Side-chain recognition between an antibody Fv and an ArsR-type domain

The target was an HTH arsR-type domain-containing protein, with the sequence: MDQVEIFKALSNKTRLQILNWLKDPDLNFPEQKQHANFDHGVCVGQIQVKAGLTQSTVSEYLSTLQRAGLVKSTRVGQWTYYQRNEEAFDALSKIIQTDI

The starting Fv, numbered sequentially along each chain, was: VH: DVQLQESGPSLVKPSQTLSLTCSVTGDSITNGVWSWIRKFPGNRLEYMGYVDLSGDTYYNPSLKSRISITRDTSKNQYYLDLNSVTTEDTATYYCANGLVDYWGQGTLVTVSA VL: DIVLTQSPATLSVTPGNSVSLSCRASQSISNYLHWYQQKSHESPRLLIKFASESASGIPSRFSGSGSGTDFTLSINSVETEDFGMYFCQQGYSNPLTFGGGTKLEIK

Structure prediction before any mutation:
């Protein structure tokens, strides 16, 4: 876990909002047509629609979060899904309490 | 449903600043991305830029030295300022959401002496 | 900037016949291509999103296909209310860009 990379990834309001939406996909996103539930997370297209940004901008934001270990991606066929990495957030909480 | 309505002057003199307001109803502007688009005579559409959920902006490079997009969350409005206009800036100006699936009615702005 | 080239520039059609409108992108945009209709004195209206998904309330005679660089809007059995301008728009990368439009007019 690279602390500086994590804090850089979190220092953007839109990336934080994406993470907040991914906390509860059923509350924040409509049913997915390609994969009816959120077992693999939320597809990039749904995140893009909710954020109101281009595909390339959302993909860059998700890549930044993924490089920091804050989200995981799963590819099923031609669709890519993203979900929060809860282990990373548990570890980060301990780092904030003990090391910072 | 979200509704957008443009307001501002219909005539602007060359070298002045074109200033438009978009009033948004049906959602808070802090919940979305809000854009300006213009349509020139001859049916060419140009995406001008946006303000996002964070208040950060994107401007089309073709306009970046002249354009400013701002918002007032207490009024649920966002604004376009286009500096140093010429007759080539004569167009119908639309406000729209970030994915451009909701459009305002459009307002024709003519730039002439 | 991603250039969208629409063809033809004008289509003359007798109501009841079917037409296809073309949009070609200068680079792959996957399925991030949207179609709009604009009638005189109206704002653009979203018809098709993501190349093939109908927008809410759009008649089934409108359909879209394609991916990558080549996209088609099809209108089965054109009705008199369908005449006007049609634009494609890419949502793949900034700046968002529009095609030059196709005018659909009565023959």
């Amino acid at each position: 876990m690279d602390q500086v990379e994590i804090f850089k990834a979190l220092s953007n309001k839109t990336r934080l909002q994406i993470l907040n939406w991914l906390k509860d996909p059923d509350l924040n996103f409509p049913e997915q047509k390609q994969h009816a539930n959120f077992d693999h997370g939320v597809c990039v297209g749904q995140i893009q629609v909710k954020a109101g940004l281009t595909q390339s901008t959302v993909s860059e934001y998700l890549s930044t979060l993924q490089r920091a270990g804050l989200v995981k991606s799963t590819r099923v066929g031609q669709w890519t899904y993203y979900q929060r990495n809860e282990e990373a957030f548990d570890a980060l909480s301990k780092i904030i309490q003990t090391d910072i | 449903d979200v509704q957008l309505q443009e307001s501002g002057p219909s005539l602007v003199k060359p070298s002045q600043t074109l200033s438009l307001t978009c009033s948004v109803t049906g959602d808070s502007i802090t919940n979305g991305v809000w854009s300006w688009i213009r349509k020139f005579p001859g049916n060419r559409l140009e995406y001008m830029g946006y303000v996002d959920l964070s208040g950060d902006t994107y401007y089309n490079p073709s306009l970046k030295s002249r354009i400013s997009i701002t918002r007032d969350t207490s009024k649920n409005q966002y604004y376009l300022d286009l500096n140093s206009v010429t007759t080539e800036d004569t167009a119908t100006y639309y406000c729209a959401n970030g994915l451009v699936d909701y459009w305002g009615q459009g307002t024709l702005v003519t730039v002439s002496a | 900037d991603i250039v969208l080239t629409q063809s033809p520039a004008t289509l003359s059609v007798t109501p009841g016949n079917s037409v296809s409108l073309s949009c070609r992108a200068s680079q792959s945009i996957s399925n991030y291509l949207h179609w709009y209709q604009q009638k005189s004195h109206e704002s653009p209206r979203l018809l098709i999103k993501f190349a093939s998904e109908s927008a809410s309330g759009i008649p089934s005679r409108f359909s879209g296909s394609g991916s990558g660089t080549d996209f088609t809007l099809s209108i089965n059995s054109v009705e008199t209310e369908d005449f006007g301008m049609y634009f494609c728009q890419q949502g793949y990368s900034n700046p968002l860009t529009f095609g030059g439009g196709t005018k659909l007019e009565i023959k």

All structures and all effects of sequence changes were inferred from computational predictions, not measured.

The first round combined heavy S54G with light S93N, and here predicted binding rose. In CDR-H2, heavy Ser54 had rested against target Lys13 and hydrogen-bonded to the backbone of Thr14; glycine instead bonded to Lys13 through its own backbone. In CDR-L3, light Ser93 had only grazed target Thr54 and Ser56, whereas the longer asparagine reached Ser56 with a hydrogen bond. Either change could have helped, and both entered the baseline.

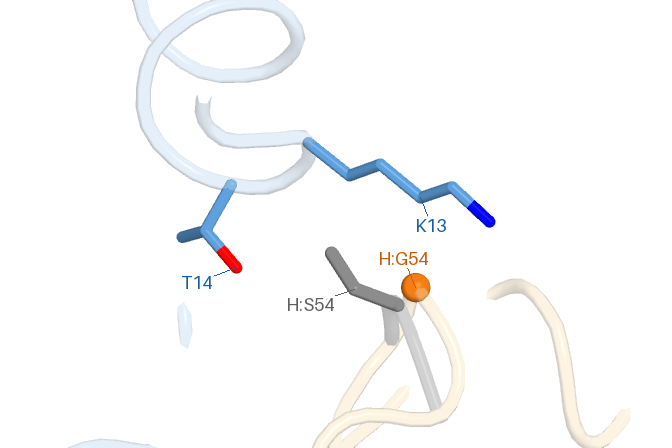
Heavy S54G beside target Lys13 and Thr14, with the old side chain gray, the new one orange and target residues blue, as in all close-ups. The close-ups each come from a single predicted structure, whose polar contacts are dashed; a bond that most other predictions lack is treated as absent in the text.

For heavy D101F with light G91D, the predicted change in binding was a large increase. Light Asp91 kept the backbone hydrogen bond that glycine had made with target Gln55 and added a bond to Gln48, whose amide is a natural donor for a carboxylate. In CDR-H3, heavy Asp101 had lacked any stable contact, while phenylalanine brushed target Val49. Nearby, heavy Leu99 gained packing against target Leu53. The polar and nonpolar gains could not be separated, and both substitutions were carried forward.

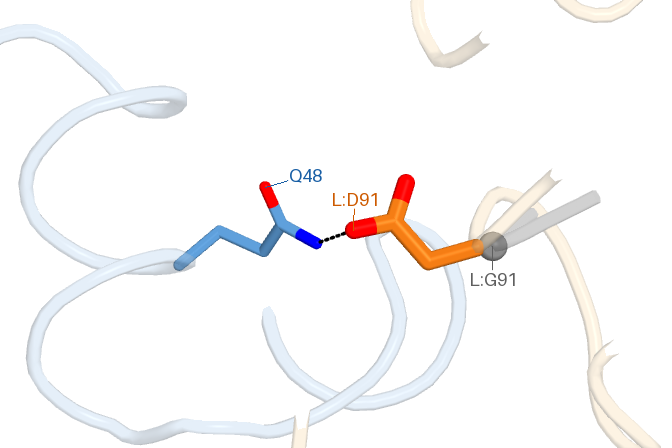
Light G91D with target Gln48.

The variant bearing heavy L53F and G54K was predicted to engage the target far less strongly than the baseline did. Heavy Leu53 had lain against target Gln17 and Trp21, with heavy Gly54 just touching Lys13. The variant could not be placed reliably, so its contacts were unknown. Crowding of CDR-H2, or a new positive charge beside target Lys13, might have been responsible.

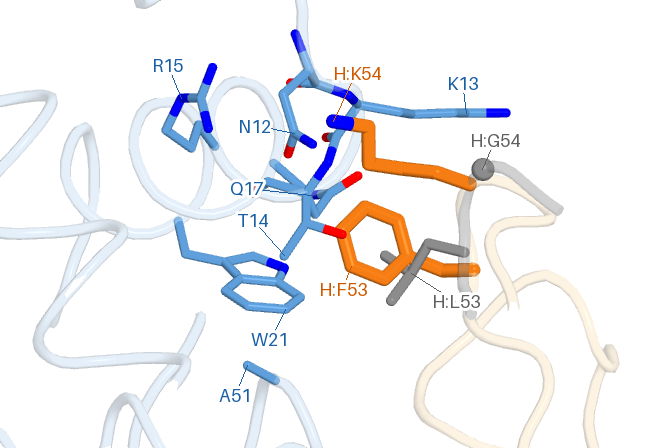
Heavy L53F and G54K laid onto the baseline pose, near target Lys13, Thr14, Gln17 and Trp21.

As a result of heavy D56L and light Y32S, predicted affinity fell sharply, and no dependable binding arrangement emerged. Heavy Asp56 had made only marginal contact with target Asn12, but light Tyr32, in CDR-L1, had packed against both Gln48 and Gln55. Serine is too small to replace a ring's broad surface, which offered one explanation, although the lost aspartate might also have mattered.

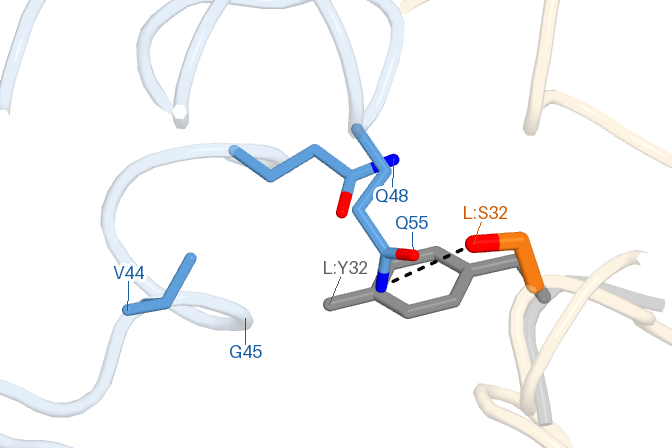
Light Y32S with target Val44, Gly45, Gln48 and Gln55.

In the next round, heavy L99Q with light Y32Q was computed to be strongly unfavorable. Heavy Leu99 had covered target Gln48, Val49, Gly52 and Leu53, a largely nonpolar patch where a helix runs into a loop; glutamine retained only Gly52. Light Gln32 hydrogen-bonded to target Gln48 and still packed against Gln55, while light Tyr92 lost its backbone bond to Gln55. The new polar contact apparently could not repay the lost packing.

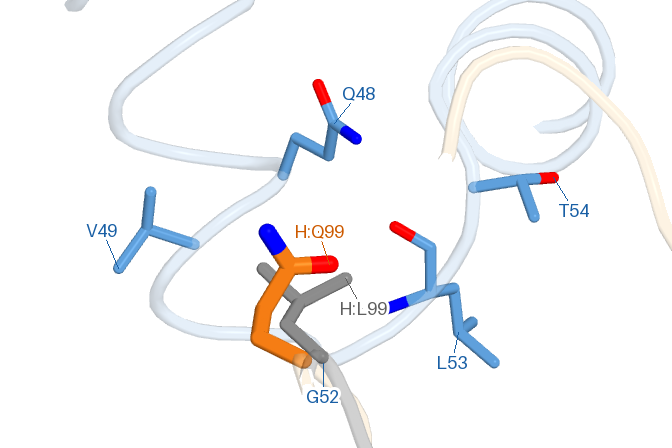
Heavy L99Q with target Gln48, Val49, Gly52, Leu53 and Thr54.

Light Y92K and N94D followed, and here predicted binding stayed about level. Light Lys92 preserved tyrosine's packing against target Gln55 and its backbone bonds to Ser56, and exchanged the backbone bond to Gln55 for one from its side chain. Light Asp94 remained against target Thr54 and added a hydrogen bond to it. This tolerance suggested that position 92 worked largely through its main chain. Neither substitution was adopted.

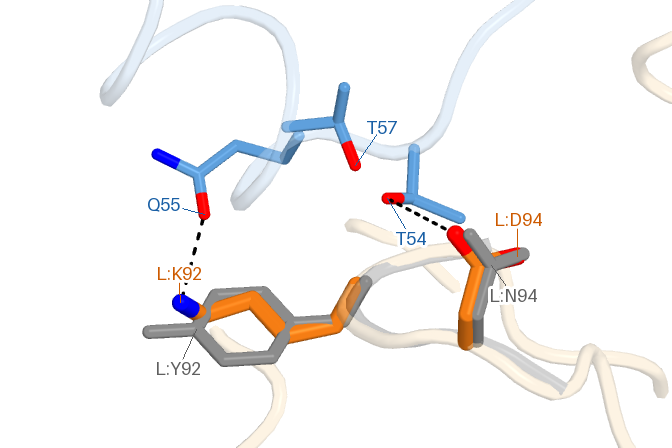
Light Y92K and N94D with target Thr54, Gln55 and Thr57.

The computed effect of heavy Y50D with L99V was a large decrease in binding. Heavy Tyr50, in CDR-H2, had packed against target Leu53, whereas aspartate made no lasting contact. The shorter heavy Val99 kept target Gly52 and Leu53 but no longer reached Gln48 or Val49. Heavy Phe101 settled against Val49, and light Tyr92 lost its backbone bond to Gln55. Both substitutions thinned the nonpolar cover of this patch, plausibly explaining the decline.

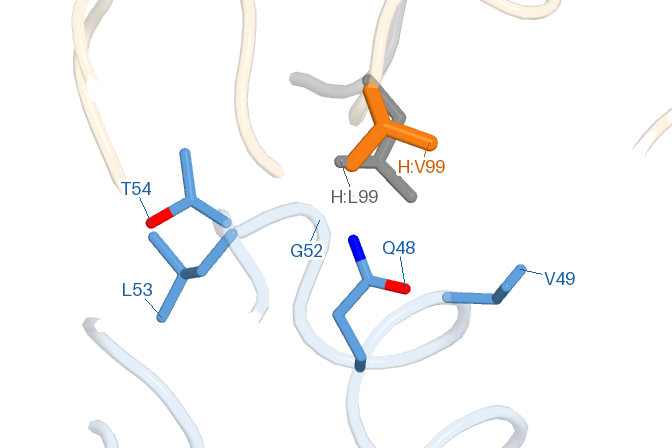
Heavy L99V with target Gln48, Val49, Gly52, Leu53 and Thr54.

With heavy L53R and D56Y, the Fv was predicted to hold the target much more weakly than the baseline did. The model found no convincing placement for it. Arginine put a long, charged group where leucine had met target Gln17 and Trp21, and tyrosine replaced the small acid near Asn12. The added bulk and positive charge may have suited a surface bearing Lys13 poorly.

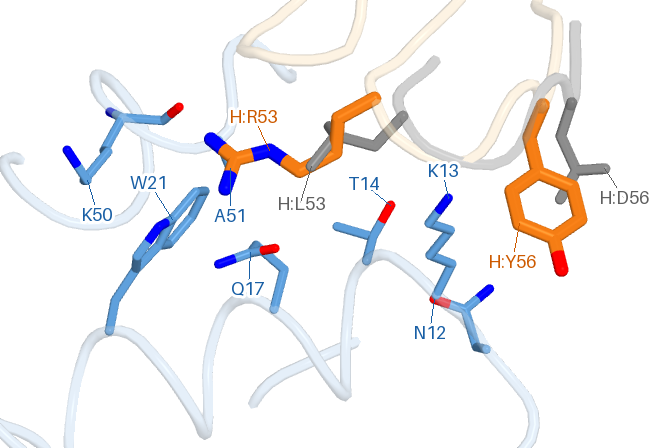
Heavy L53R and D56Y laid onto the baseline pose, near target Asn12, Lys13, Gln17 and Trp21.

Following heavy G98D and light L96P, expected affinity dropped steeply, and the complex had no well-defined geometry. The original residues had made only glancing contacts, heavy Gly98 with target Gly52 and light Leu96 with target Thr54. Such contacts explained little, but replacing a glycine or introducing a proline restricts the backbone, so either substitution could have distorted its CDR3 loop.

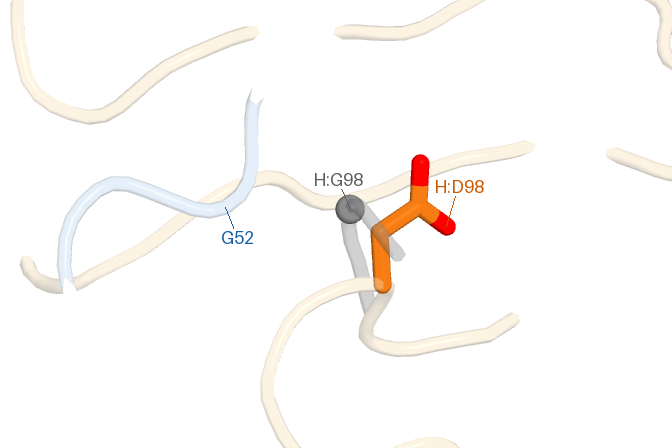
Heavy G98D laid onto the baseline pose, beside target Gly52.

Heavy V33L with G54W was markedly unfavorable for predicted binding, again leaving the orientation uncertain. Heavy Val33, in CDR-H1, had fitted against target Gly52 and Leu53, and heavy Gly54 had skimmed Lys13. Both replacements were larger and may have prevented a close approach. As in the earlier lysine variant, the cost of filling position 54 was not isolated.

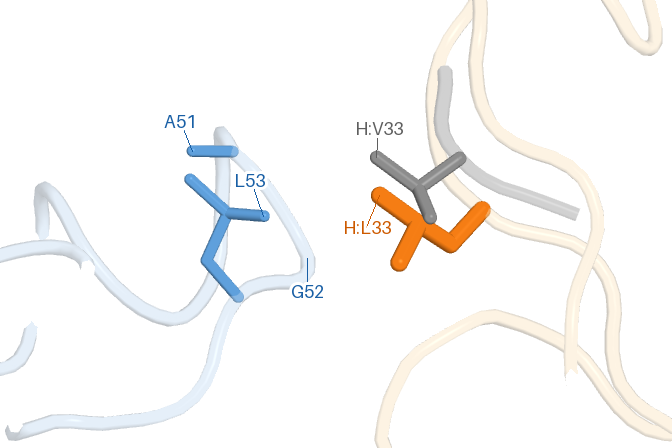
Heavy V33L with target Ala51, Gly52 and Leu53.

Heavy L53F was next paired with light N94H, and here predicted binding fell substantially. Heavy Phe53 kept leucine's contacts with target Gln17 and Trp21 and added Thr14 and Ala51. Light His94 lay against target Thr54, as asparagine had, but light Tyr92 lost its backbone bond to Gln55. The larger residues may have shifted the Fv on the target; broader contact did not by itself make a better fit.

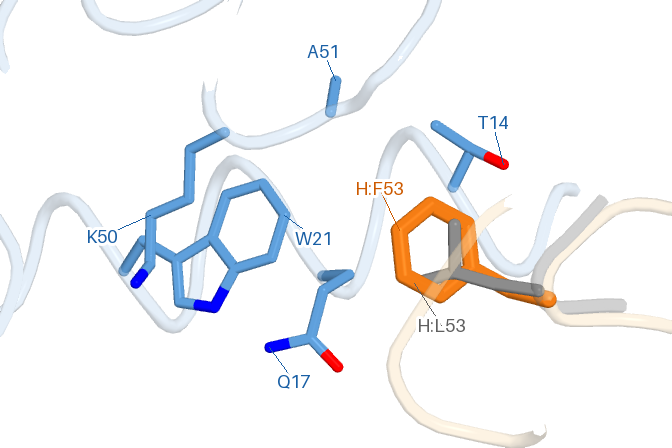
Heavy L53F with target Thr14, Gln17, Trp21, Lys50 and Ala51.

For light D91L with N93S, the modelled change in binding was a large decrease. Light Leu91 kept the backbone bond to target Gln55 but could not hydrogen-bond to Gln48, and light Ser93 gave up the bond to Ser56. Heavy Leu99 also lost contact with target Gln48, and light Asn94 with Thr54, although heavy Leu53 gained Thr14. The side-chain bonds of CDR-L3 thus seemed to help seat the neighboring residues.

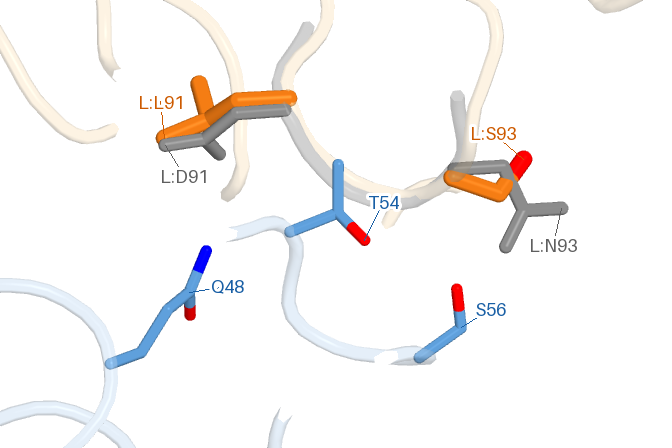
Light D91L and N93S with target Gln48, Thr54 and Ser56.

The variant carrying heavy D56N and light N94F was predicted to bind far less strongly than the baseline, and its position on the target was unresolved. The heavy substitution removed a charge near target Asn12 with little change in shape. The light one put a ring where asparagine had met target Thr54. Since aspartate had been tolerated there and histidine had accompanied a decline, light position 94 may have had room only for small residues.

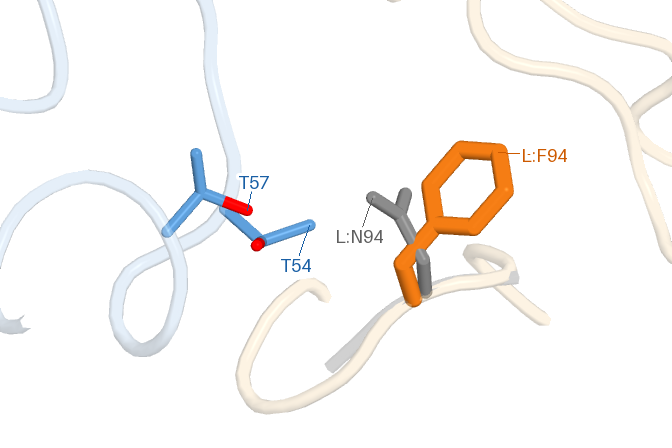
Light N94F laid onto the baseline pose, beside target Thr54 and Thr57.

As a result of light D91E and Y92W, computed affinity decreased greatly, with no trustworthy structure of the complex. Light Asp91 had bonded to target Gln48 and Gln55, and light Tyr92 to Gln55 and Ser56. Glutamate keeps the charge but extends it by one carbon, while tryptophan enlarges the ring. Either might have disturbed this closely spaced set of hydrogen bonds.

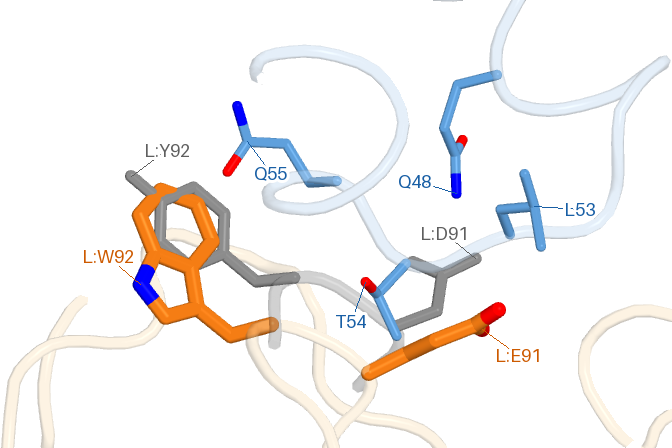
Light D91E and Y92W with target Gln48, Leu53, Thr54 and Gln55.

Heavy F101Y with light L96I was favorable for predicted binding. Heavy Tyr101 brushed target Val49 just as phenylalanine had, and light Ile96 touched target Thr54 as lightly as leucine had, so their own contacts did not explain the gain. Light Asn94, however, acquired a hydrogen bond to target Thr57, perhaps through a small adjustment of CDR-L3. Both substitutions joined the baseline.

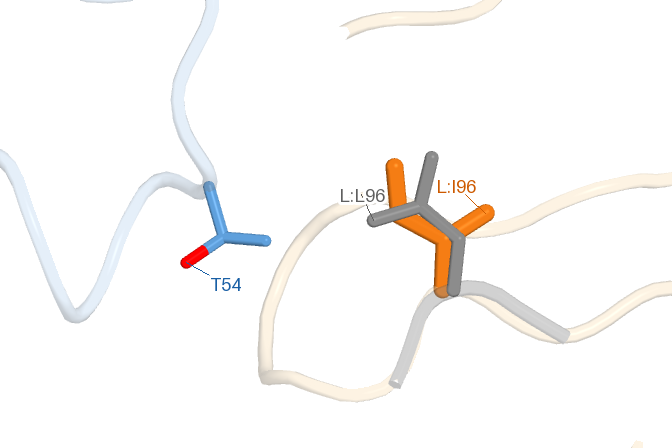
Light L96I with target Thr54.

Light D91N was then combined with N93S, and here predicted binding declined. Light Asn91 bonded to target Gln48 through both side chain and backbone and kept the backbone bond to Gln55, while light Ser93 again lost the bond to Ser56. That loss, or the missing charge, could have been the cause. The decline was milder than with D91L and N93S on the previous baseline, suggesting that a polar partner for Gln48 mattered.

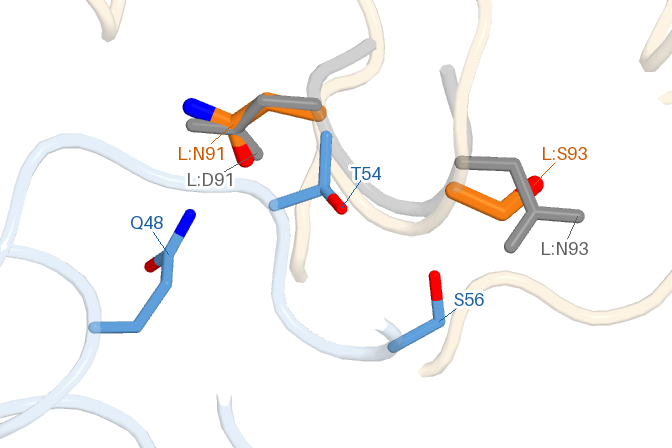
Light D91N and N93S with target Gln48, Thr54 and Ser56.

The predicted consequence of heavy Y101L with light N93A was a large decrease in binding. Heavy Leu101 lacked even the ring's faint contact with target Val49, and light Ala93 merely grazed target Thr54 and Ser56. Every variant that removed light Asn93 thus lost the bond to Ser56 and fared worse, though each also carried another substitution.

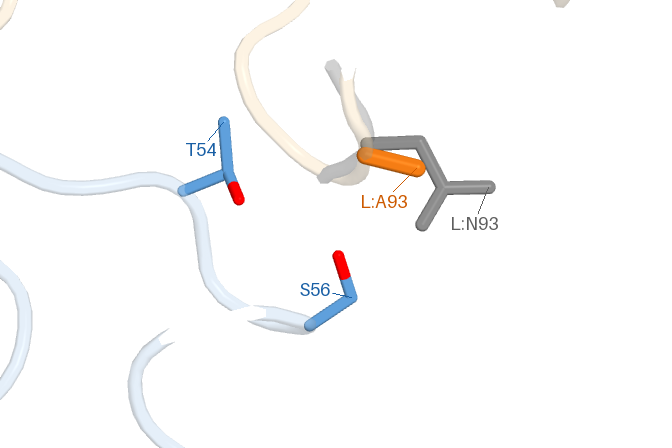
Light N93A with target Thr54 and Ser56.

The best design overall came from the fifteenth round. It carried heavy S54G and D101Y and light G91D, S93N and L96I, had a confidently modelled interface, and was predicted to bind far better than the starting Fv.

Its sequence was: VH: DVQLQESGPSLVKPSQTLSLTCSVTGDSITNGVWSWIRKFPGNRLEYMGYVDLGGDTYYNPSLKSRISITRDTSKNQYYLDLNSVTTEDTATYYCANGLVYYWGQGTLVTVSA VL: DIVLTQSPATLSVTPGNSVSLSCRASQSISNYLHWYQQKSHESPRLLIKFASESASGIPSRFSGSGSGTDFTLSINSVETEDFGMYFCQQDYNNPITFGGGTKLEIK

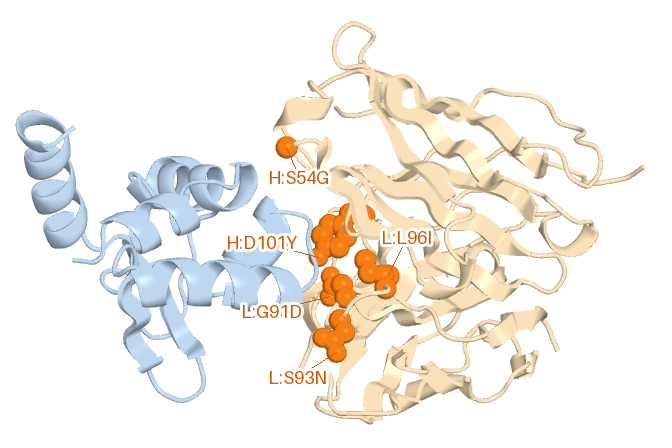
The final complex, with the target pale blue, the binder pale orange and side chains that differ from the start shown as orange spheres.

Because substitutions came in pairs, the preferences at single positions remained inferences. Over target Val49, Gly52 and Leu53, the predictions favored nonpolar cover of the right size: leucine at heavy 99, valine at heavy 33, tyrosine at heavy 50 and phenylalanine at light 50, with an aromatic ring at heavy 101 on the margin. Along the polar surface formed by target Gln48 and Gln55 through Thr57, they favored tyrosine packing at light 32 and short hydrogen-bonding side chains in CDR-L3: aspartate at 91 for Gln48, asparagine at 93 for Ser56 and asparagine at 94 for Thr57. Light 92 contributed backbone bonds and accepted lysine when paired with aspartate at 94. At the periphery, the favored residues were leucine, glycine and aspartate at heavy 53, 54 and 56, and isoleucine at light 96.

The predictions disfavored variants that added bulk or positive charge to CDR-H2, shortened heavy 99 or made it polar, removed the rings at heavy 50 or light 32, placed rings at light 94, or risked reshaping the CDR3 backbones. Above all, they favored keeping the hydrogen bonds to target Gln48 and Ser56 together with close nonpolar packing around target Gly52.